The target is a LytTr DNA-binding domain-containing protein from Arcicella.

Target sequence: MNLQPLRPAPFGNFTVKVINLLGKKYLLVPDQAKMRRVLLKDIVRLEGVRNYTLIHLTNGEVMISSRTLKVYDYVLEGADFLRIHKAHLINMKCLHRYEAEGMFAVMQNKDKISISRRKRKDFQDRIAIK

Starting antibody Fv, with the heavy chain (HC) and light chain (LC) each numbered sequentially: VH: QVQLQQSGAELSKPGASVKMSCKASGYTIDDVEMHWIKQRPGQGLEWIGYIVPEVGDTEYNQNFKDKATLTADKSSSTAYMELSSLTSEDSAVYYCARDTITGLYWGQGTTLTVSS VL: DIQLTQSPSSLAVSAGDNVTMSCKSSQSVLHKTLRRNFLAWYQQKPGQSPKLLIYWASSRHSGVPDRFTGSGSGTDFTLTISRVQVEDLAIYYCHQFLSSDTFGGGTKLEIK

The two are predicted to dock like this:
Amino acid sequence: MNLQPLRPAPFGNFTVKVINLLGKKYLLVPDQAKMRRVLLKDIVRLEGVRNYTLIHLTNGEVMISSRTLKVYDYVLEGADFLRIHKAHLINMKCLHRYEAEGMFAVMQNKDKISISRRKRKDFQDRIAIK
Amino acid sequence: QVQLQQSGAELSKPGASVKMSCKASGYTIDDVEMHWIKQRPGQGLEWIGYIVPEVGDTEYNQNFKDKATLTADKSSSTAYMELSSLTSEDSAVYYCARDTITGLYWGQGTTLTVSS
Amino acid sequence: DIQLTQSPSSLAVSAGDNVTMSCKSSQSVLHKTLRRNFLAWYQQKPGQSPKLLIYWASSRHSGVPDRFTGSGSGTDFTLTISRVQVEDLAIYYCHQFLSSDTFGGGTKLEIK
Repeated sequence: MNLQPLRPAPFGNFTVKVINLLGKKYLLVPDQAKMRRVLLKDIVRLEGVRNYTLIHLTNGEVMISSRTLKVYDYVLEGADFLRIHKAHLINMKCLHRYEAEGMFAVMQNKDKISISRRKRKDFQDRIAIK
Repeated sequence: QVQLQQSGAELSKPGASVKMSCKASGYTIDDVEMHWIKQRPGQGLEWIGYIVPEVGDTEYNQNFKDKATLTADKSSSTAYMELSSLTSEDSAVYYCARDTITGLYWGQGTTLTVSS
Repeated sequence: DIQLTQSPSSLAVSAGDNVTMSCKSSQSVLHKTLRRNFLAWYQQKPGQSPKLLIYWASSRHSGVPDRFTGSGSGTDFTLTISRVQVEDLAIYYCHQFLSSDTFGGGTKLEIK
């Protein structure tokens, strides 16, 4: 699967938020001076890179956003996303398995994401509930 | 396009504190890391830390953890650095720099002279 | 911590010469997802602040002359200046921004 060419996101005061539209939840993300609607179910994980966030989609595309991961952590509160690392916010609905030996979350796209020590208990509690 | 205007030269005495500013124009400060870098005369660049004004997050070089305090005022698009307990080793040019995914865009620098 | 080692620490050349300087990192600065080396080069002329020359190892910043060329990947990076001009007198710094921020020690370029 080929990654889409990365584009620098425009700098500015675009508001990132979750909206409901026709019974589906979307994340509004800036894309070249326009807002793009992304279905929450299509987001595998978000990755912090400096003050930018990479949004990994189920189709293999990686969107780049000029907002820090902490902004998305706040915006996606209550949407079944879990912060498992300083640099990683994962969609729990896209979790494939937990590799306890190395403390990795393995996502449905086969990405292996490290779980920080401070986040271990929250993660283990979250996967035990379901 | 990126414009960072730093406050003017400072002359201070040992033991005092100083607070310098970095005003951004042409973009909002909320969306970027604002970095601070020290350069003593004839020496290289030494990273102090950054602040992300949108969420208030900071990170410091361990060597500056007890020396520098980074703050920001989003309404005025201004970042601040306060240096405490000044010594002659703090005499340097201090740069603010706006971080992007392509690297740093630097202000003009603020010269601090600490003399007895 | 990713450490950057620049060499040489200084060099002096005649106008019109070609120069090459090196920046080596203690570990890879390649971002796996973006497929970009998070390495930049800055030029600092006497009495001035650093200015961005090259980002992502080889991309020239807007307004930078074609005679400045960045190359390399992973851990080994090179800045080449062809047909050096008197105005190129500066200290050149490499900078990695993959993990925290680290600067190289600089390479001072003098023109005879």

Every structure and binding effect described here comes from computation, not measurement.

Design 1 makes the change LC F97T in CDR-L3, and predicted binding is reduced. LC Phe97 hydrogen bonds to target Arg50 through its backbone. Threonine could do the same, so the ring may matter for supporting the loop, but the variant has no reliable pose in which to check.

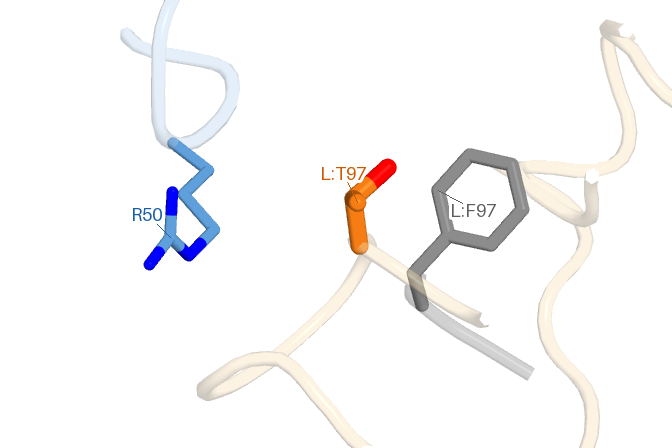
LC F97T near target Arg50, with the old side chain in gray, the new one in orange and the target in blue. The close-ups each come from a single predicted structure, whose polar contacts are dashed; the text counts only contacts that most of the models share.

Design 2 tries LC T33Y in CDR-L1, and the modelled interaction gets weaker. LC Thr33 hydrogen bonds to target Glu47 and rests against target Leu54. With tyrosine, the binder's placement becomes uncertain. The hydroxyl survives, but on a ring that is probably too long for this spot.

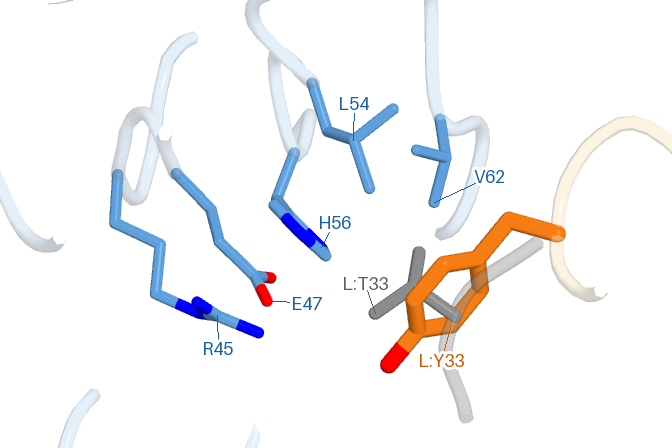
LC T33Y with target Glu47 and Leu54.

In design 3, HC E33L in CDR-H1 is predicted to impair binding. HC Glu33 forms a salt bridge with target Arg50, lies against target Asn51 and hydrogen bonds to its backbone. Leucine can make neither polar link, and no convincing pose emerges to show what it offers in return.

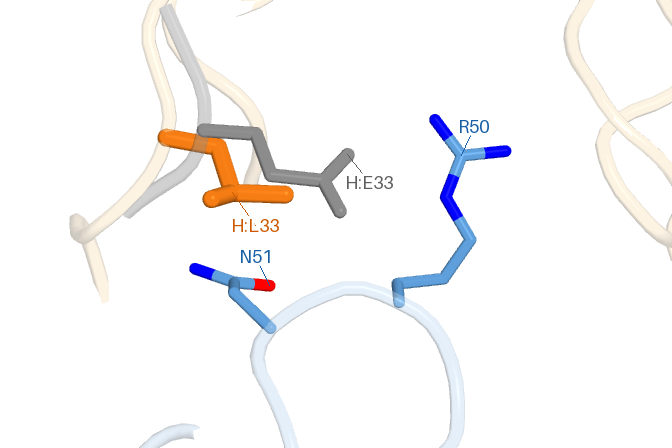
HC E33L laid onto the earlier pose, beside target Arg50 and Asn51.

Design 4 combines HC D30E with LC T33S, and predicted binding is improved. HC Asp30 had no stable contact, whereas the longer glutamate hydrogen bonds to the backbone of target Gln32. LC Ser33 keeps the bond to target Glu47 but leaves Leu54. The pose shifts, giving HC Glu33 and Tyr50 new hydrogen bonds to target Asn51 and costing HC Asp99 its salt bridge with target Arg50. Neither change can be credited alone, and both enter the working design.

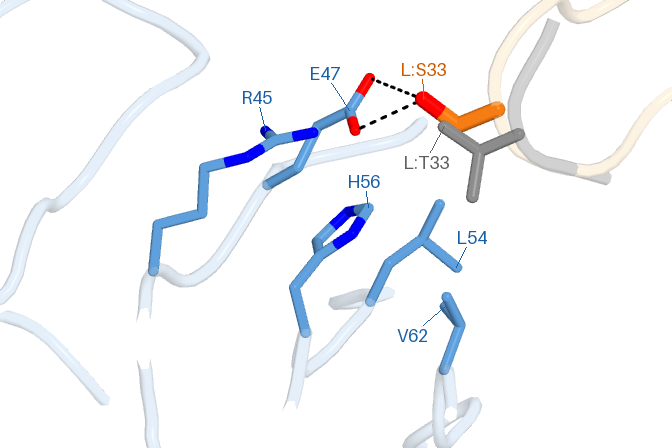
LC T33S with target Glu47 and Leu54.

With LC F38Y in design 5, the modelled interaction gets much weaker. LC Phe38, in CDR-L1, sits against target Val49, and the tyrosine variant cannot be placed with confidence. This hydrophobic contact may leave the added hydroxyl without room or a partner.

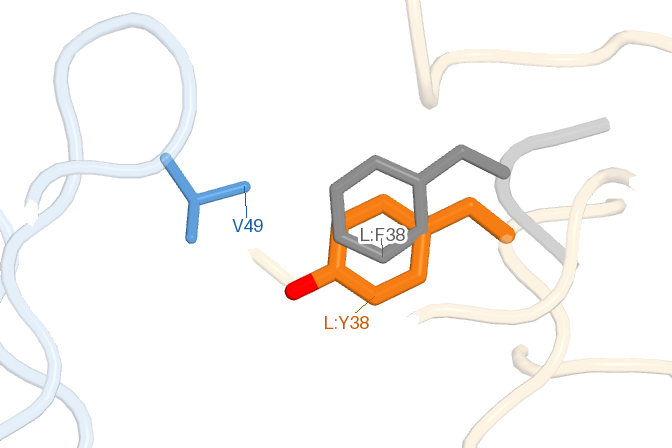
LC F38Y beside target Val49.

Design 6 introduces HC D99N in CDR-H3, which is predicted to improve binding. HC Asp99 packed against target Tyr52 and hydrogen bonded to it, while asparagine only grazes target Asn51. HC Asp31 and Glu33 gain contacts, and HC Glu30 and Val32 lose some. These exchanges give no clear explanation, though shedding a charge that had lost its salt bridge may help. The working design takes on the change.

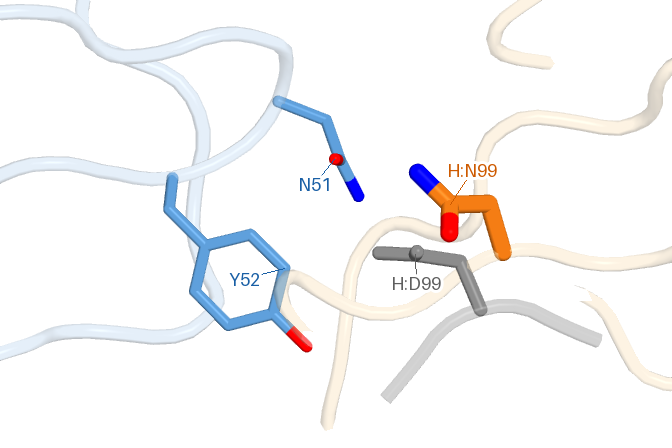
HC D99N with target Asn51 and Tyr52.

Predicted binding is reduced by design 7, HC D57S in CDR-H2. HC Asp57 forms a salt bridge with target Lys70, whereas the short, neutral serine holds no lasting contact. Hydrogen bonds around target Asn51 and Tyr52 rearrange, apparently without making up for the lost charge pair.

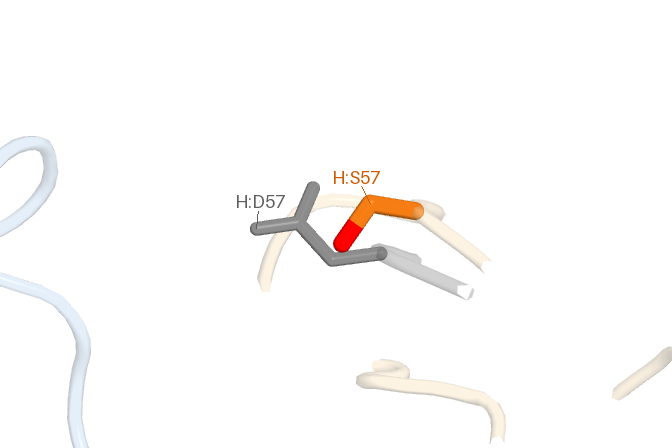
HC D57S, with the old binder laid onto the new pose and no target residue close enough to draw.

Design 8 tests HC D57W, and predicted binding is sharply reduced. Tryptophan also gives up the charge that paired with target Lys70, and its bulk may add a clash. No dependable pose is found, so that remains an inference.

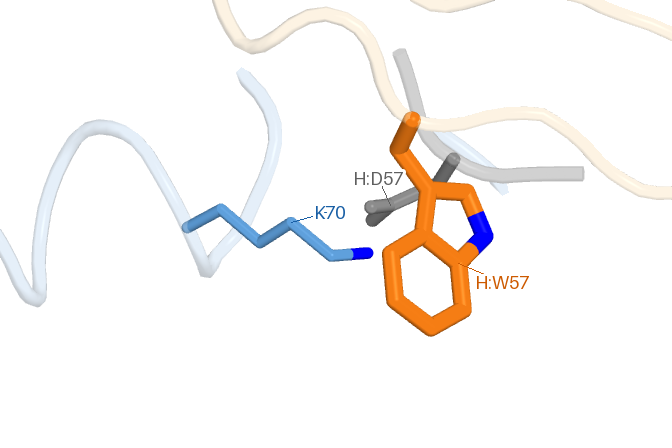
HC D57W near target Lys70.

In design 9, LC S33E, the modelled interaction gets weaker. LC Ser33 hydrogen bonded to target Glu47. Glutamate gains a salt bridge to target Arg45 and a hydrogen bond to target His56, but puts its negative charge next to Glu47. The pose moves and LC Phe38 comes off target Val49. Repulsion and lost packing plausibly outweigh the new bonds.

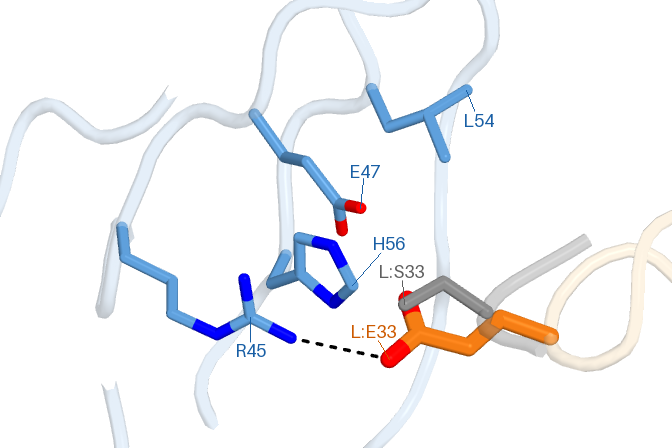
LC S33E among target Arg45, Glu47, Leu54 and His56.

Design 10 shortens a CDR-H1 side chain with HC I29V, and predicted binding is essentially unchanged. Valine keeps the packing on target Phe14 and the backbone hydrogen bond to target Ser66, while dropping isoleucine's contacts with target Ala33 and Arg67. Those seem to matter little, and the working design keeps isoleucine.

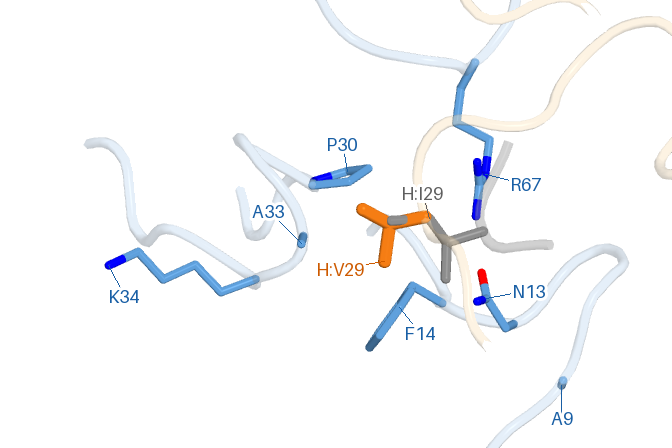
HC I29V with target Phe14, Ala33 and Arg67.

With HC E33V in design 11, the modelled interaction gets stronger. Valine stays against target Asn51 but gives up glutamate's hydrogen bond there and its salt bridge to target Arg50. In the shifted pose, HC Glu59 pairs with Arg50 instead, HC Tyr50 packs on Asn51 and HC Tyr27 meets target Asn13, though LC Ser33 loses target Glu47. The charge at HC 33 thus looks replaceable. Compact valine may fit better than leucine, although leucine was tried in an earlier background. Valine joins the working design.

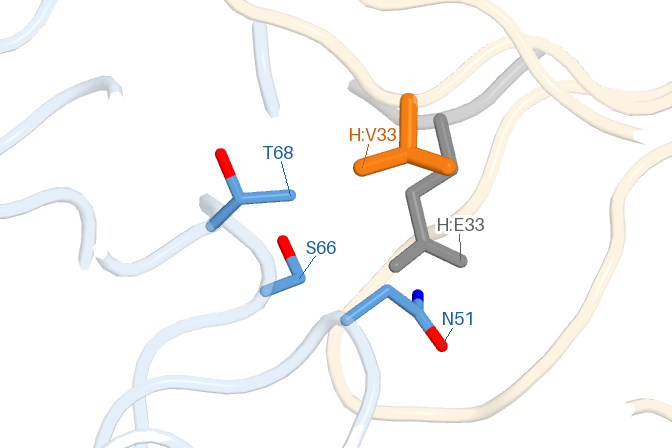
HC E33V near target Asn51, Ser66 and Thr68, with the old binder laid onto the new pose.

Design 12 makes HC E59Q in CDR-H2 and is predicted to impair binding. The salt bridge from HC Glu59 to target Arg50 disappears, and glutamine finds no steady partner. Since the two side chains are nearly the same shape, charge is the likely difference.

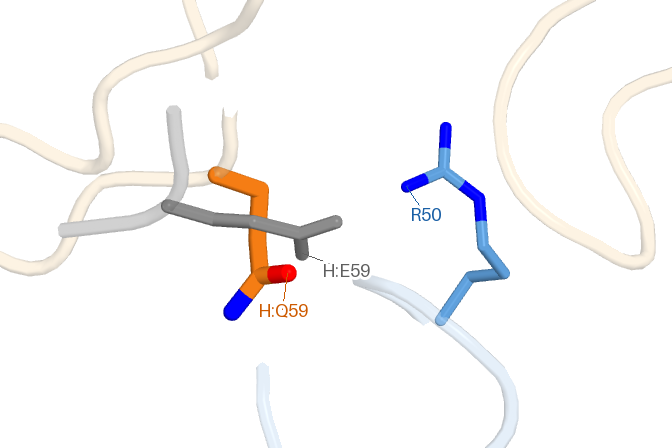
HC E59Q beside target Arg50.

For design 13, HC R98A, predicted binding is greatly reduced. HC Arg98 only brushes target Phe11 and Gly12, and alanine makes no stable contact. The pose shifts and HC Tyr27 leaves target Asn13. Such light contacts hardly explain so large a loss, so the arginine, at the base of CDR-H3, may be supporting the antibody's own loops.

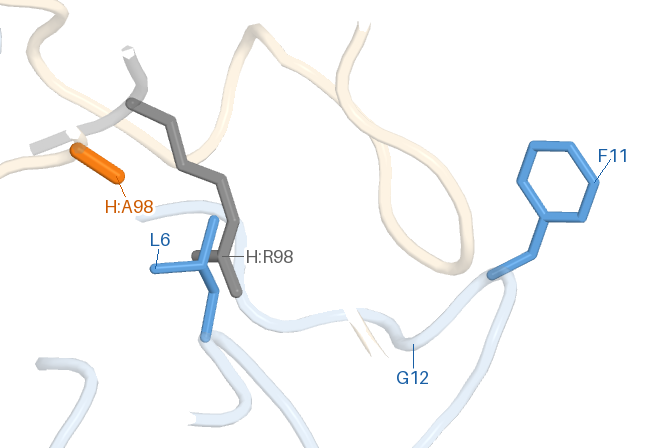
HC R98A with target Leu6, Phe11 and Gly12.

Design 14 brings HC E54Q into CDR-H2, and predicted binding is improved. Glutamate both packed on target Tyr74 and hydrogen bonded to it, while glutamine only packs. Elsewhere, HC Thr102 meets target Gln32, HC Asn99 loses a bond to target Asn51, and HC Arg98 comes near the like-charged target Arg67. The contacts do not settle the cause, but a neutral amide may be easier to bury against this largely hydrophobic helix face. The change is carried forward.

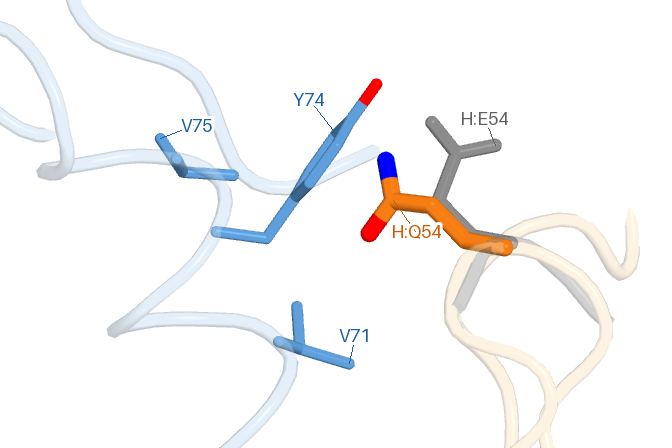
HC E54Q against target Val71, Tyr74 and Val75.

In design 15, HC V52L in CDR-H2 makes the modelled interaction much weaker. HC Val52 scarcely reaches target Thr68 and Val71, whereas leucine packs on Val71. Despite other gains, including a restored salt bridge from HC Asp57 to target Lys70, HC Val55 loses Lys70 and Val71, and HC Thr102 loses target Gln32. The larger side chain probably wedges its neighbors away.

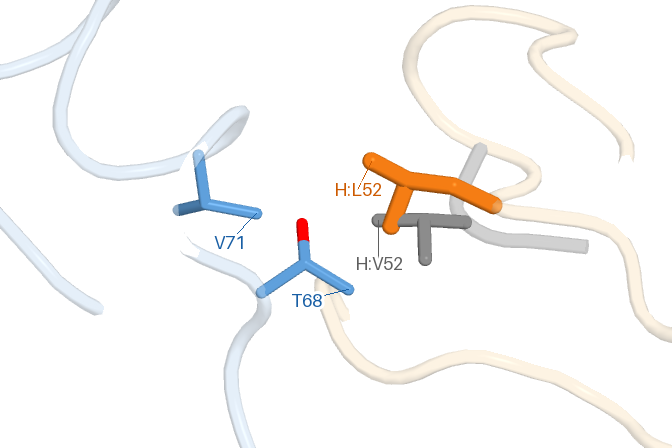
HC V52L with target Thr68 and Val71.

Design 16 tries HC D31V in CDR-H1, and predicted binding is reduced. HC Asp31 forms a salt bridge with target Arg67, hydrogen bonds to the backbone of target Val16, and packs on target Thr15, Arg67 and Val71. Valine contacts target Pro10 and Phe11 instead, in an altered pose where HC Gln54 and Val55 lose their hold on the helix. The aspartate appears to anchor the binder's position.

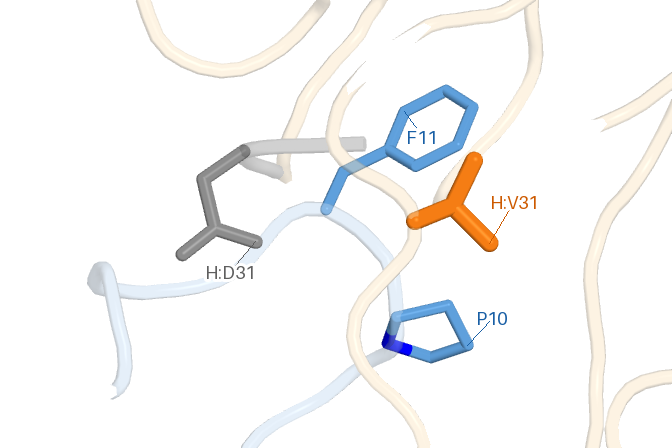
HC D31V near target Pro10 and Phe11, with the old binder laid onto the new pose.

Design 17, HC V33G, is predicted to impair binding severely. Glycine loses valine's packing on target Asn51. New hydrogen bonds form nearby, but HC Ile101 comes off target Tyr52 and HC Thr102 off target Gln32. Removing the side chain likely leaves a gap and loosens the loop.

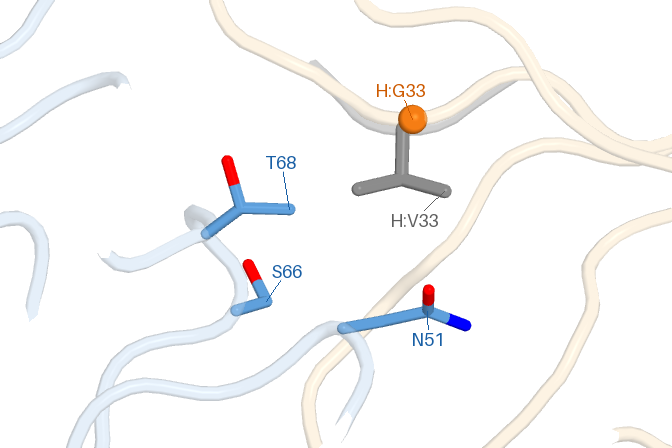
HC V33G with target Asn51, Ser66 and Thr68.

The best overall is design 14, which carries HC D30E, E33V, E54Q and D99N together with LC T33S. Its predicted binding is greatly improved over the start, and its interface is modelled with confidence.

Final sequence: VH: QVQLQQSGAELSKPGASVKMSCKASGYTIEDVVMHWIKQRPGQGLEWIGYIVPQVGDTEYNQNFKDKATLTADKSSSTAYMELSSLTSEDSAVYYCARNTITGLYWGQGTTLTVSS VL: DIQLTQSPSSLAVSAGDNVTMSCKSSQSVLHKSLRRNFLAWYQQKPGQSPKLLIYWASSRHSGVPDRFTGSGSGTDFTLTISRVQVEDLAIYYCHQFLSSDTFGGGTKLEIK

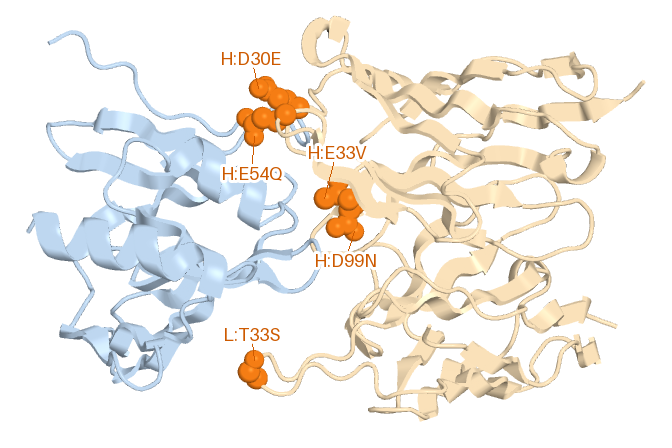
The final complex, with the target in pale blue, the binder in pale orange and the changed side chains as orange spheres.

The predictions favor acidic side chains where they meet the target's basic ones. HC Asp31 pairs with target Arg67, while HC Glu59 and LC Asp101 pair with target Arg50, which the CDR-L3 backbone also holds. Aspartate is preferred at HC 57, beside target Lys70. At HC 54 and 99, both against target tyrosines, neutral amides fare better than acids.

Around these charges, the models favor close-fitting nonpolar groups: valine at HC 33 against target Asn51, and phenylalanine at LC 38 and 97 against the target's Val49 and Tyr52 patch. HC Val55 on the helix and HC Ile101 on target Tyr52 and Ile64 add packing, though neither was varied. LC 33 seems to suit a small hydroxyl side chain, and HC 29 accepts isoleucine or valine.

The predictions argue against extra bulk at HC 52, HC 57 or LC 33, a hydroxyl on LC Phe38, and a negative charge beside target Glu47. They also disfavor stripping the side chain from HC Val33 or HC Arg98, however modest its direct contacts look.